Sequence variants of a nanobody designed against signal peptidase I

The target is signal peptidase I from Actinomycetota: MSKFGRFGLVAVAGESMEPTFLNGDWLLVIWGAALKATNAVVIEREDRPGVFLVKRITRIENGKYWVEGDNKNRSTDSRTWGTLDEKEIVARVILRVRKGR

The starting nanobody, numbered sequentially along its chain, is: QVQLVESGGGLVQPGGSLRLSCVASGFSQVFFINDGMGWFRQAPGKEREGLSRIEIYGDGTTSYSDSVKGRFTISRDNAKNTVYLQMNSLKPEDTAVYYCARDSPRYYRPGEYGYWGQGTQVTVSS

Computed backbone of the complex, before any changes:
């Protein structure tokens, strides 16, 4: 069990997780939590440092994570980039605490 | 990818003013609510010194080190993804390379700056 589990708040500024999460939503997230398929997560790709996105883990293969936005037609994700390493998963989304609209 | 680019440095006489800018590119589509940016400086032979911080979401809470409080003002223009440092009443001891920096949420601790600009030189001399 991770000693670094901590909670935080993030604001969504995009469409890739519609209708699950909307632009302006606030999400509760946790660092250092166990990850499984179906989790929504905040990611930072290694080749795009400082750029944070929210996606859903749709499968885990050999310790790698395939992620897609819930709004498939409005999401650039693993269908373009392939799998992510665990270190590219920044935090797990727990729930929406505030609806944007 | 995120880059932080400082500008506005230069040569200025004692008592003068400069305004530094830090432009962030590669902006995220998810923002951490307590995310922040800060200004630092490093003079030759000295340790890097934290000067000021601004929270970039919410009410924009600011803080300052004692060495610059009352002379320097941090501010933000969210529409331009830019943070400023207004430096007034400059002294020769303010001569340094000035850096902007941004939180890294990978460590979940506000004020743990993980992204740094390349710096801009400020020289205060007659």
């Amino acid at each position: 069990m991770s000693k670094f589990g901590r909670f935080g708040l993030v604001a969504v500024a995009g469409e890739s997780m519609e209708p699950t999460f909307l632009n302006g939503d606030w999400l509760l997230v946790i660092w250092g939590a166990a990850l499984k398929a179906t989790n929504a997560v905040v990611i930072e790709r290694e080749d795009r440092p400082g750029v944070f996105l929210v996606k859903r883990i749709t499968r885990i293969e050999n310790g790698k994570y395939w992620v897609e936005g819930d709004n498939k037609n409005r999401s650039t994700d693993s269908r373009t980039w392939g799998t992510l390493d665990e270190k590219e998963i920044v935090a797990r989304v727990i729930l929406r605490v505030r609806k944007g609209r | 990818q995120v880059q932080l680019v400082e500008s506005g440095g230069g040569l200025v006489q004692p008592g003068g003013s400069l305004r530094l800018s830090c432009v962030a590119s590669g902006f995220s589509q998810v923002f951490f609510i307590n995310d922040g940016m800060g200004w630092f400086r490093q003079a030759p032979g000295k340790e890097r010194e934290g000067l000021s911080r601004i929270e970039i979401y919410g009410d924009g809470t600011t803080s300052y080190s004692d060495s610059v409080k009352g002379r320097f003002t941090i501010s933000r223009d969210n529409a331009k993804n830019t943070v400023y440092l207004q430096m007034n009443s400059l002294k020769p001891e303010d001569t340094a390379v000035y850096y902007c920096a941004r939180d890294s949420p990978r460590y979940y601790r506000p004020g743990e700056y993980g992204y740094w600009g390349q710096g801009t030189q400020v020289t205060v001399s007659s």

All structures are computed, and the effect of each replacement is inferred from those predictions rather than measured.

The first mutant combines V30N and F32L in CDR1. In the starting design, which serves as the template, Val30 touches target Val10, Phe52 and Leu53, while Phe32 touches target Val10, Trp31, Val42 and Phe52. The mutant is predicted to bind more weakly. It cannot be placed reliably; lost hydrophobic contact at either position may be responsible.

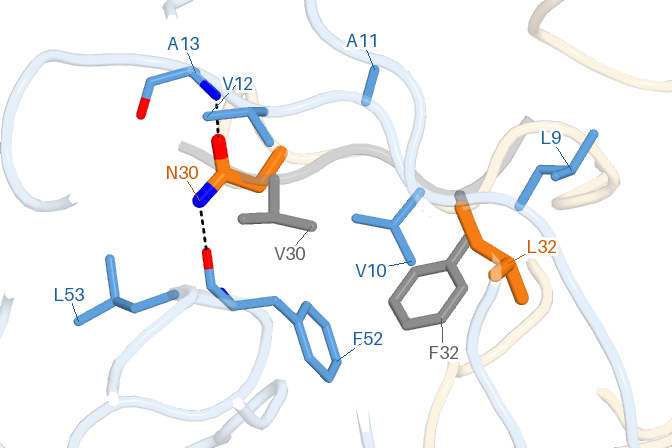
V30N and F32L near target Val10 and Phe52, with old side chains gray, new ones orange and target residues blue. Throughout, dashed lines are the polar contacts of just the one model drawn; a bond that most other predictions lack is treated as absent in the text.

Y108F removes the hydroxyl from a CDR3 tyrosine that hydrogen-bonds to target Arg6 and rests against Arg6 and Trp31. Predicted binding is about the same, and the template stays. Phe108 touches target Gly5 and Trp31, suggesting that the hydrogen bond is dispensable.

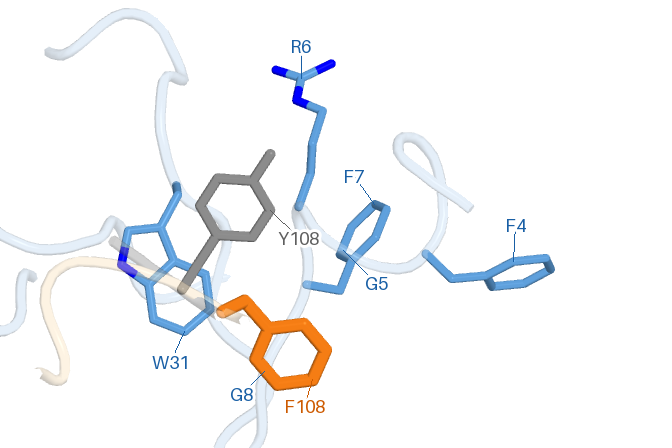
Y108F beside target Gly5, Arg6 and Trp31.

I33F enlarges a CDR1 residue that pairs its backbone with target Leu9 and contacts Leu9, Val10 and Trp26. The replacement is expected to neither help nor hurt, and is not kept. The pose is too uncertain to show how the ring fits.

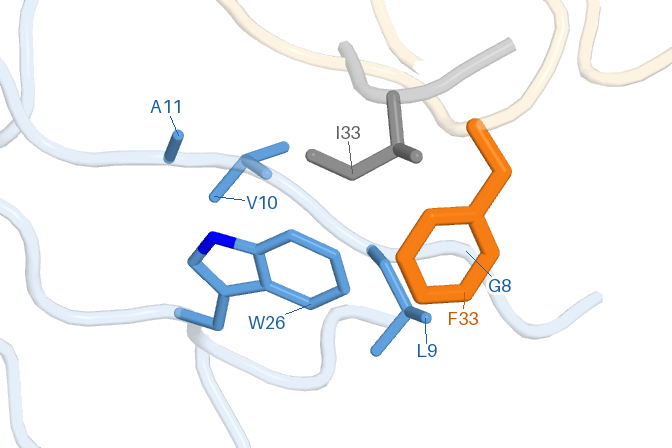
I33F laid onto the template's pose, near target Leu9, Val10 and Trp26.

S28T adds a methyl group to a CDR1 serine that touches target Phe52 and hydrogen-bonds to its backbone. Predicted binding is essentially unchanged, so serine remains. Thr28 retains only the hydrogen bond, which either hydroxyl can apparently supply.

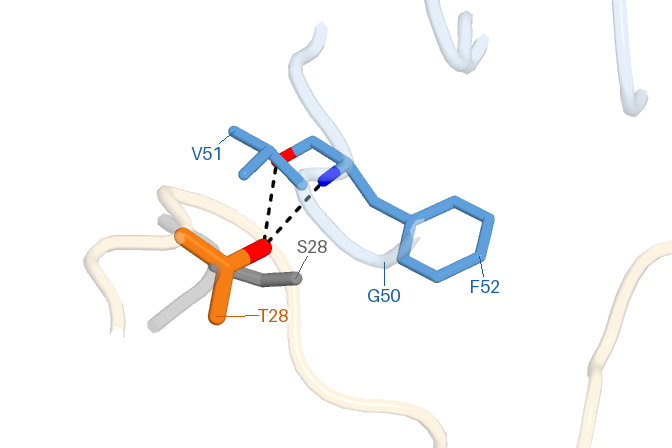
S28T next to target Gly50, Val51 and Phe52.

I33L is paired with R106T in CDR3. Ile33 lies against target Leu9, Val10 and Trp26; Arg106 forms a salt bridge with target Glu44, hydrogen-bonds to the Glu44 and Lys87 backbones and touches Val90. This mutant is expected to be a weaker binder. No dependable pose emerges. Threonine cannot make the salt bridge, a plausible cost, although this mutant does not separate the two replacements.

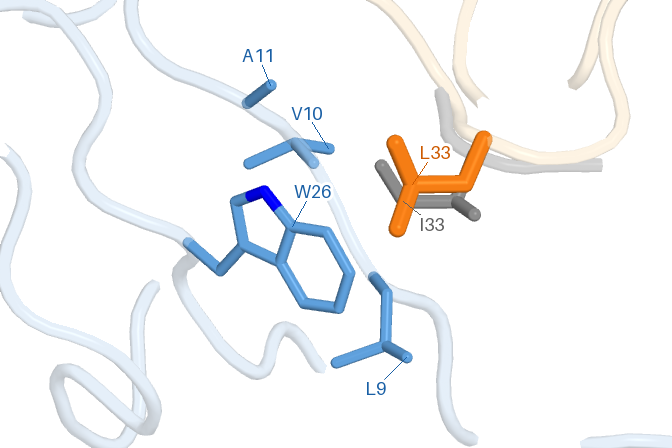
I33L with target Leu9, Val10 and Trp26.

Q29D alters a CDR1 glutamine that makes backbone hydrogen bonds with target Ala13 and Phe52 and touches Leu53. The mutant is predicted to bind more tightly and becomes the template. Asp29 keeps those contacts and adds hydrogen bonds to target Ser16 and the Gly14 and Val54 backbones, although binder Val2 loses contact with target Gly50. The short carboxylate side chain probably suits this cluster of polar groups.

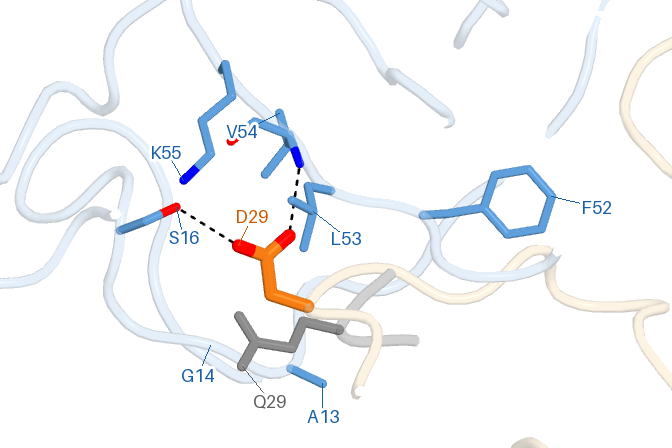
Q29D among target Gly14, Ser16 and Val54.

V30I lengthens a valine that now sits among target Val10, Val42, Phe52, Leu53 and Val54. Predicted binding is much weaker. There is no trustworthy pose, but the site may be too snug for an extra carbon.

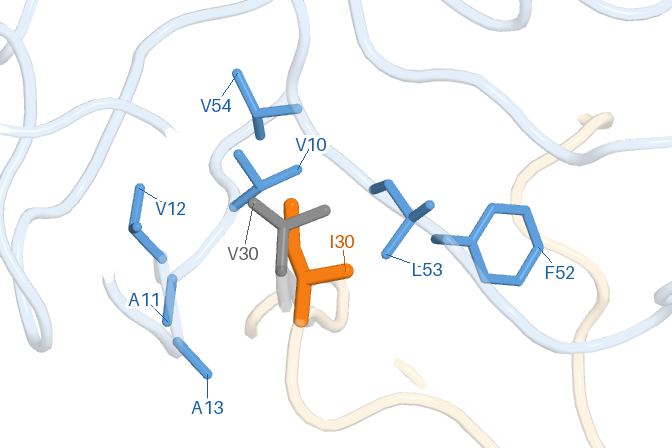
V30I near target Val10, Phe52 and Val54.

F32L, this time alone, removes the ring lying against target Val10, Trp31, Val42 and Phe52. It is predicted to diminish binding greatly. The mutant's placement is uncertain; leucine presumably cannot cover this hydrophobic patch as a broad, flat ring does.

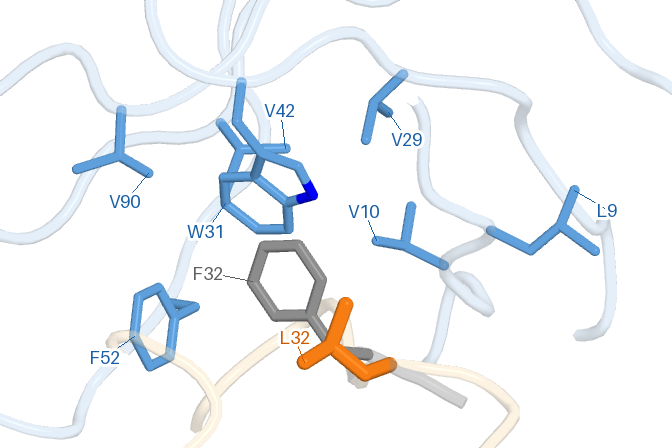
F32L amid target Val10, Trp31, Val42 and Phe52.

Y115W changes a CDR3 tyrosine that hydrogen-bonds to target Glu44 and leans on Pro49 and Gly50. The replacement is expected to hurt. Its contacts cannot be assigned with confidence, but the bulkier indole may fail to reproduce the hydroxyl's bond.

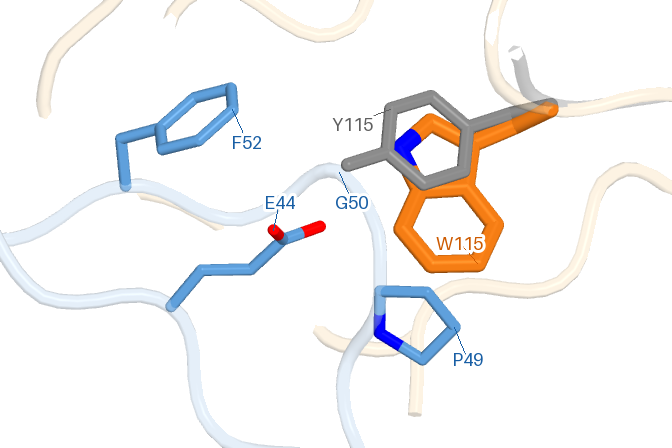
Y115W superimposed on the template's pose, beside target Glu44, Pro49 and Gly50.

N34G removes the side chain of a CDR1 asparagine that has no persistent contact with the target. The mutant is predicted to bind far more tightly and becomes the template. Gly34 makes no lasting contact either, so contacts do not explain the gain. Glycine may allow a loop conformation that residues with side chains disfavor.

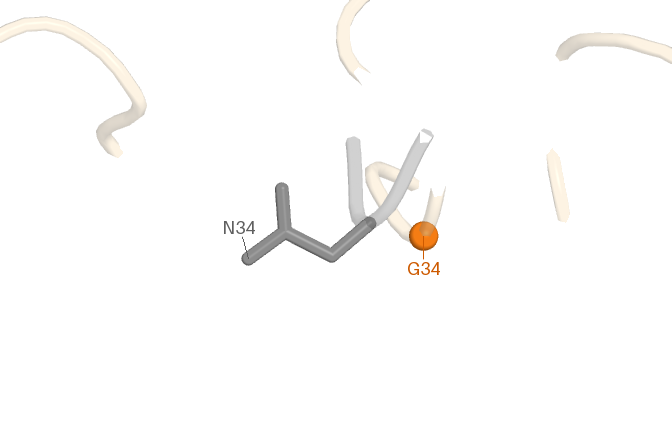
N34G, with no target residue close enough to be drawn.

D29S is combined with P105I in CDR3. Asp29 holds its polar network around target Ser16, while Pro105 touches target Phe52 and hydrogen-bonds through its backbone to Trp31. Predicted binding is weaker. Ser29 loses target Gly14, Ser16 and Leu53, and Ile105 only grazes Trp31, although binder Arg106 now reaches target Phe52. Either replacement could account for the decline.

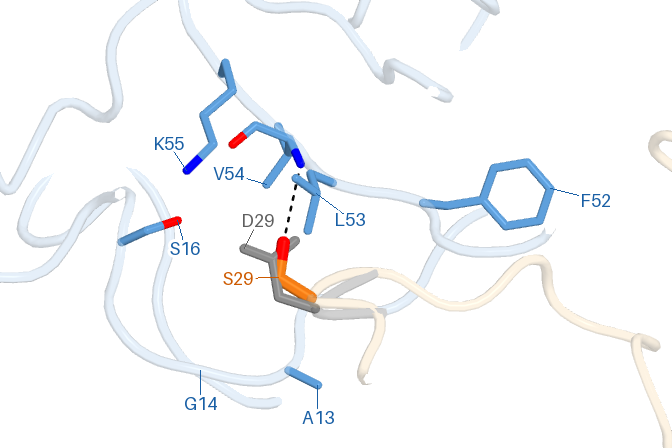
D29S near target Gly14, Ser16 and Leu53.

D29S is next combined with Y115D, changing both the partner of target Ser16 and the tyrosine that bonds to target Glu44 and touches Pro49, Gly50 and Phe52. This mutant is expected to be a much weaker binder. Ser29 again loses target Gly14 and Ser16, and Asp115 makes no stable contact. Binder Pro105 also releases target Trp31 and Phe52, and binder Arg106 releases target Lys87. A carboxylate near target Glu44 may be repelled and unsettle CDR3, compounding the losses at position 29.

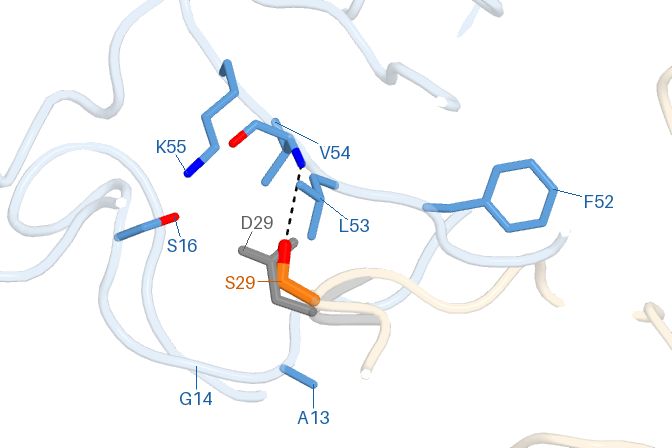
D29S with target Ala13, Ser16 and Val54.

I33L alone shifts the branch point of a side chain touching target Leu9, Val10, Ala11 and Trp26. Predicted binding is comparable, and the template is unchanged. Leu33 loses Ala11 but keeps the others and adds backbone hydrogen bonds to target Ser2. Binder Pro105 and Tyr108 gain target Lys3, while Tyr108 no longer rests on target Arg6. These exchanges seem to balance.

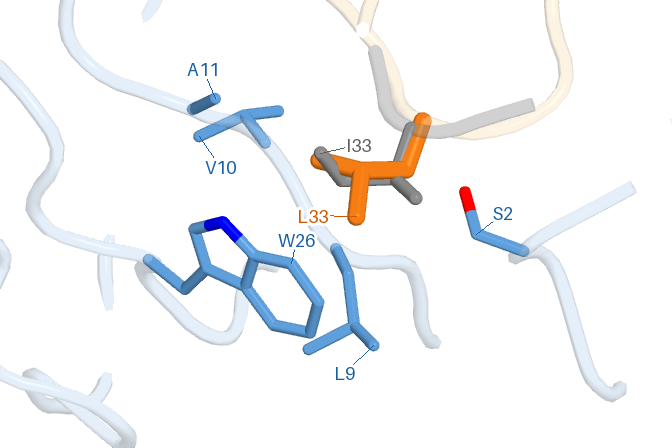
I33L beside target Ser2, Leu9 and Trp26.

I33L is then joined by D103E, which lengthens a CDR3 aspartate lacking any consistent target contact. The pair is predicted to boost binding, and both replacements enter the template. Leu33 touches target Leu9, Val10 and Trp26 and bonds through its backbone to Ser2 and Leu9, whereas Glu103 still has no regular target partner. Since I33L alone makes little difference, the gain probably depends on Glu103, alone or with Leu33, in a way the contacts do not reveal.

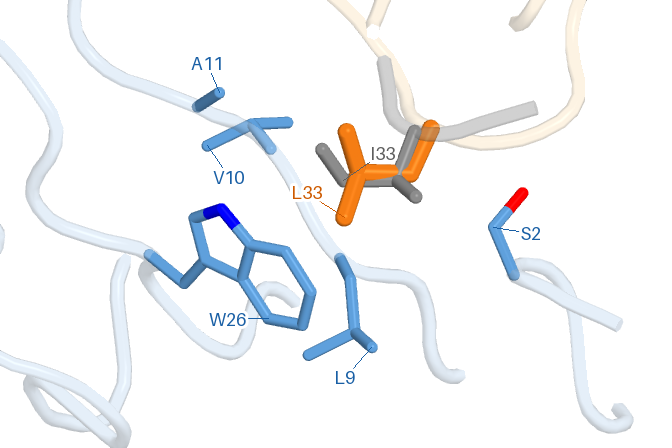
I33L near target Ser2, Val10 and Trp26.

F32Y adds a hydroxyl to the ring surrounded by target Val10, Trp31, Val42 and Phe52. The mutant is predicted to bind far more weakly. Tyr32 keeps Val10 and Trp31 but loses Val42 and Phe52, probably because the hydroxyl is poorly accommodated in this nonpolar site and displaces the ring.

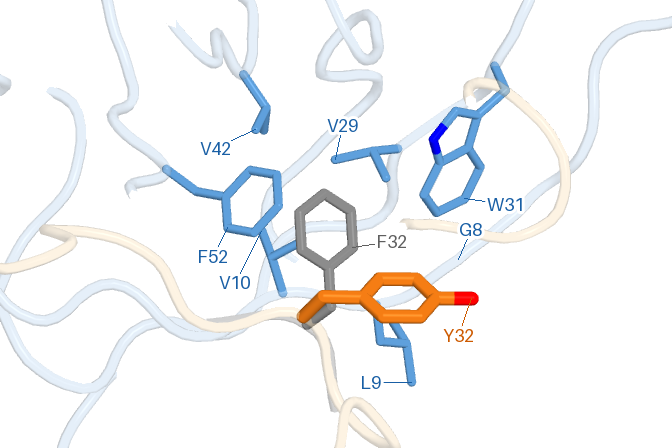
F32Y among target Val10, Trp31, Val42 and Phe52.

G34L puts a bulky side chain on the glycine, whose backbone now hydrogen-bonds to target Ser2. The replacement is expected to hurt considerably. Leu34 loses that bond, binder Arg102 comes off target Phe52, and binder Tyr115 lies less closely against target Glu44, though binder Val2 and Val30 gain contacts. As with asparagine, a side chain here may oppose the loop shape that fits the target.

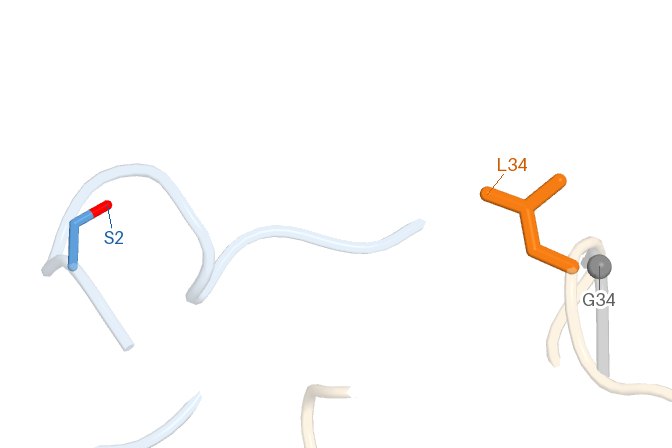
G34L next to target Ser2.

L33S places a small polar residue where leucine contacts target Leu9, Val10 and Trp26 and bonds to Ser2. It is predicted to diminish binding. Ser33 retains only Leu9, and new contacts elsewhere, including binder Tyr57 with target Trp26, apparently do not compensate. Given the similar results for isoleucine, leucine and phenylalanine, the position likely needs hydrophobic bulk more than a particular shape.

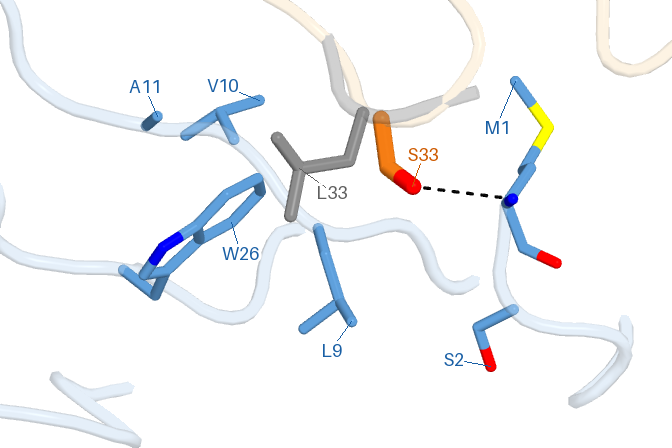
L33S with target Leu9, Val10 and Trp26.

The best design carries Q29D, I33L, N34G and D103E, has a confidently modelled interface, and is predicted to bind far more tightly than the starting nanobody: QVQLVESGGGLVQPGGSLRLSCVASGFSDVFFLGDGMGWFRQAPGKEREGLSRIEIYGDGTTSYSDSVKGRFTISRDNAKNTVYLQMNSLKPEDTAVYYCARESPRYYRPGEYGYWGQGTQVTVSS

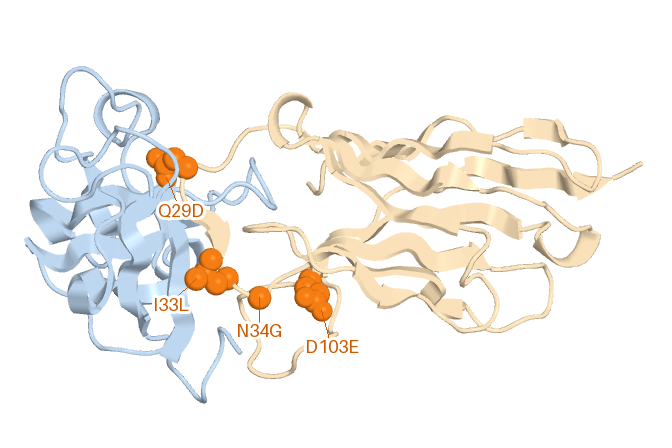
The final complex, with the target pale blue, the binder pale orange and side chains that differ from the start as orange spheres.

The predictions favor a binder whose CDR1 backbone hydrogen-bonds along target Leu9, Ala11, Ala13, Gly14 and Phe52 while its side chains cover the adjoining hydrophobic surface. They favor aspartate at binder position 29 to reach target Ser16, a compact valine at 30, phenylalanine at 32, a sizeable hydrophobic residue at 33 and glycine at 34. In CDR3, they favor Tyr115 bonded to target Glu44 and, on evidence from double mutants only, Glu103, Pro105 and the salt-bridging Arg106. Positions 28 and 108 appear to tolerate conservative replacements. The changes to avoid are extra bulk at 30, a smaller or hydroxylated side chain at 32, a small polar one at 33, asparagine or leucine at 34, and tryptophan or probably an acidic residue at 115.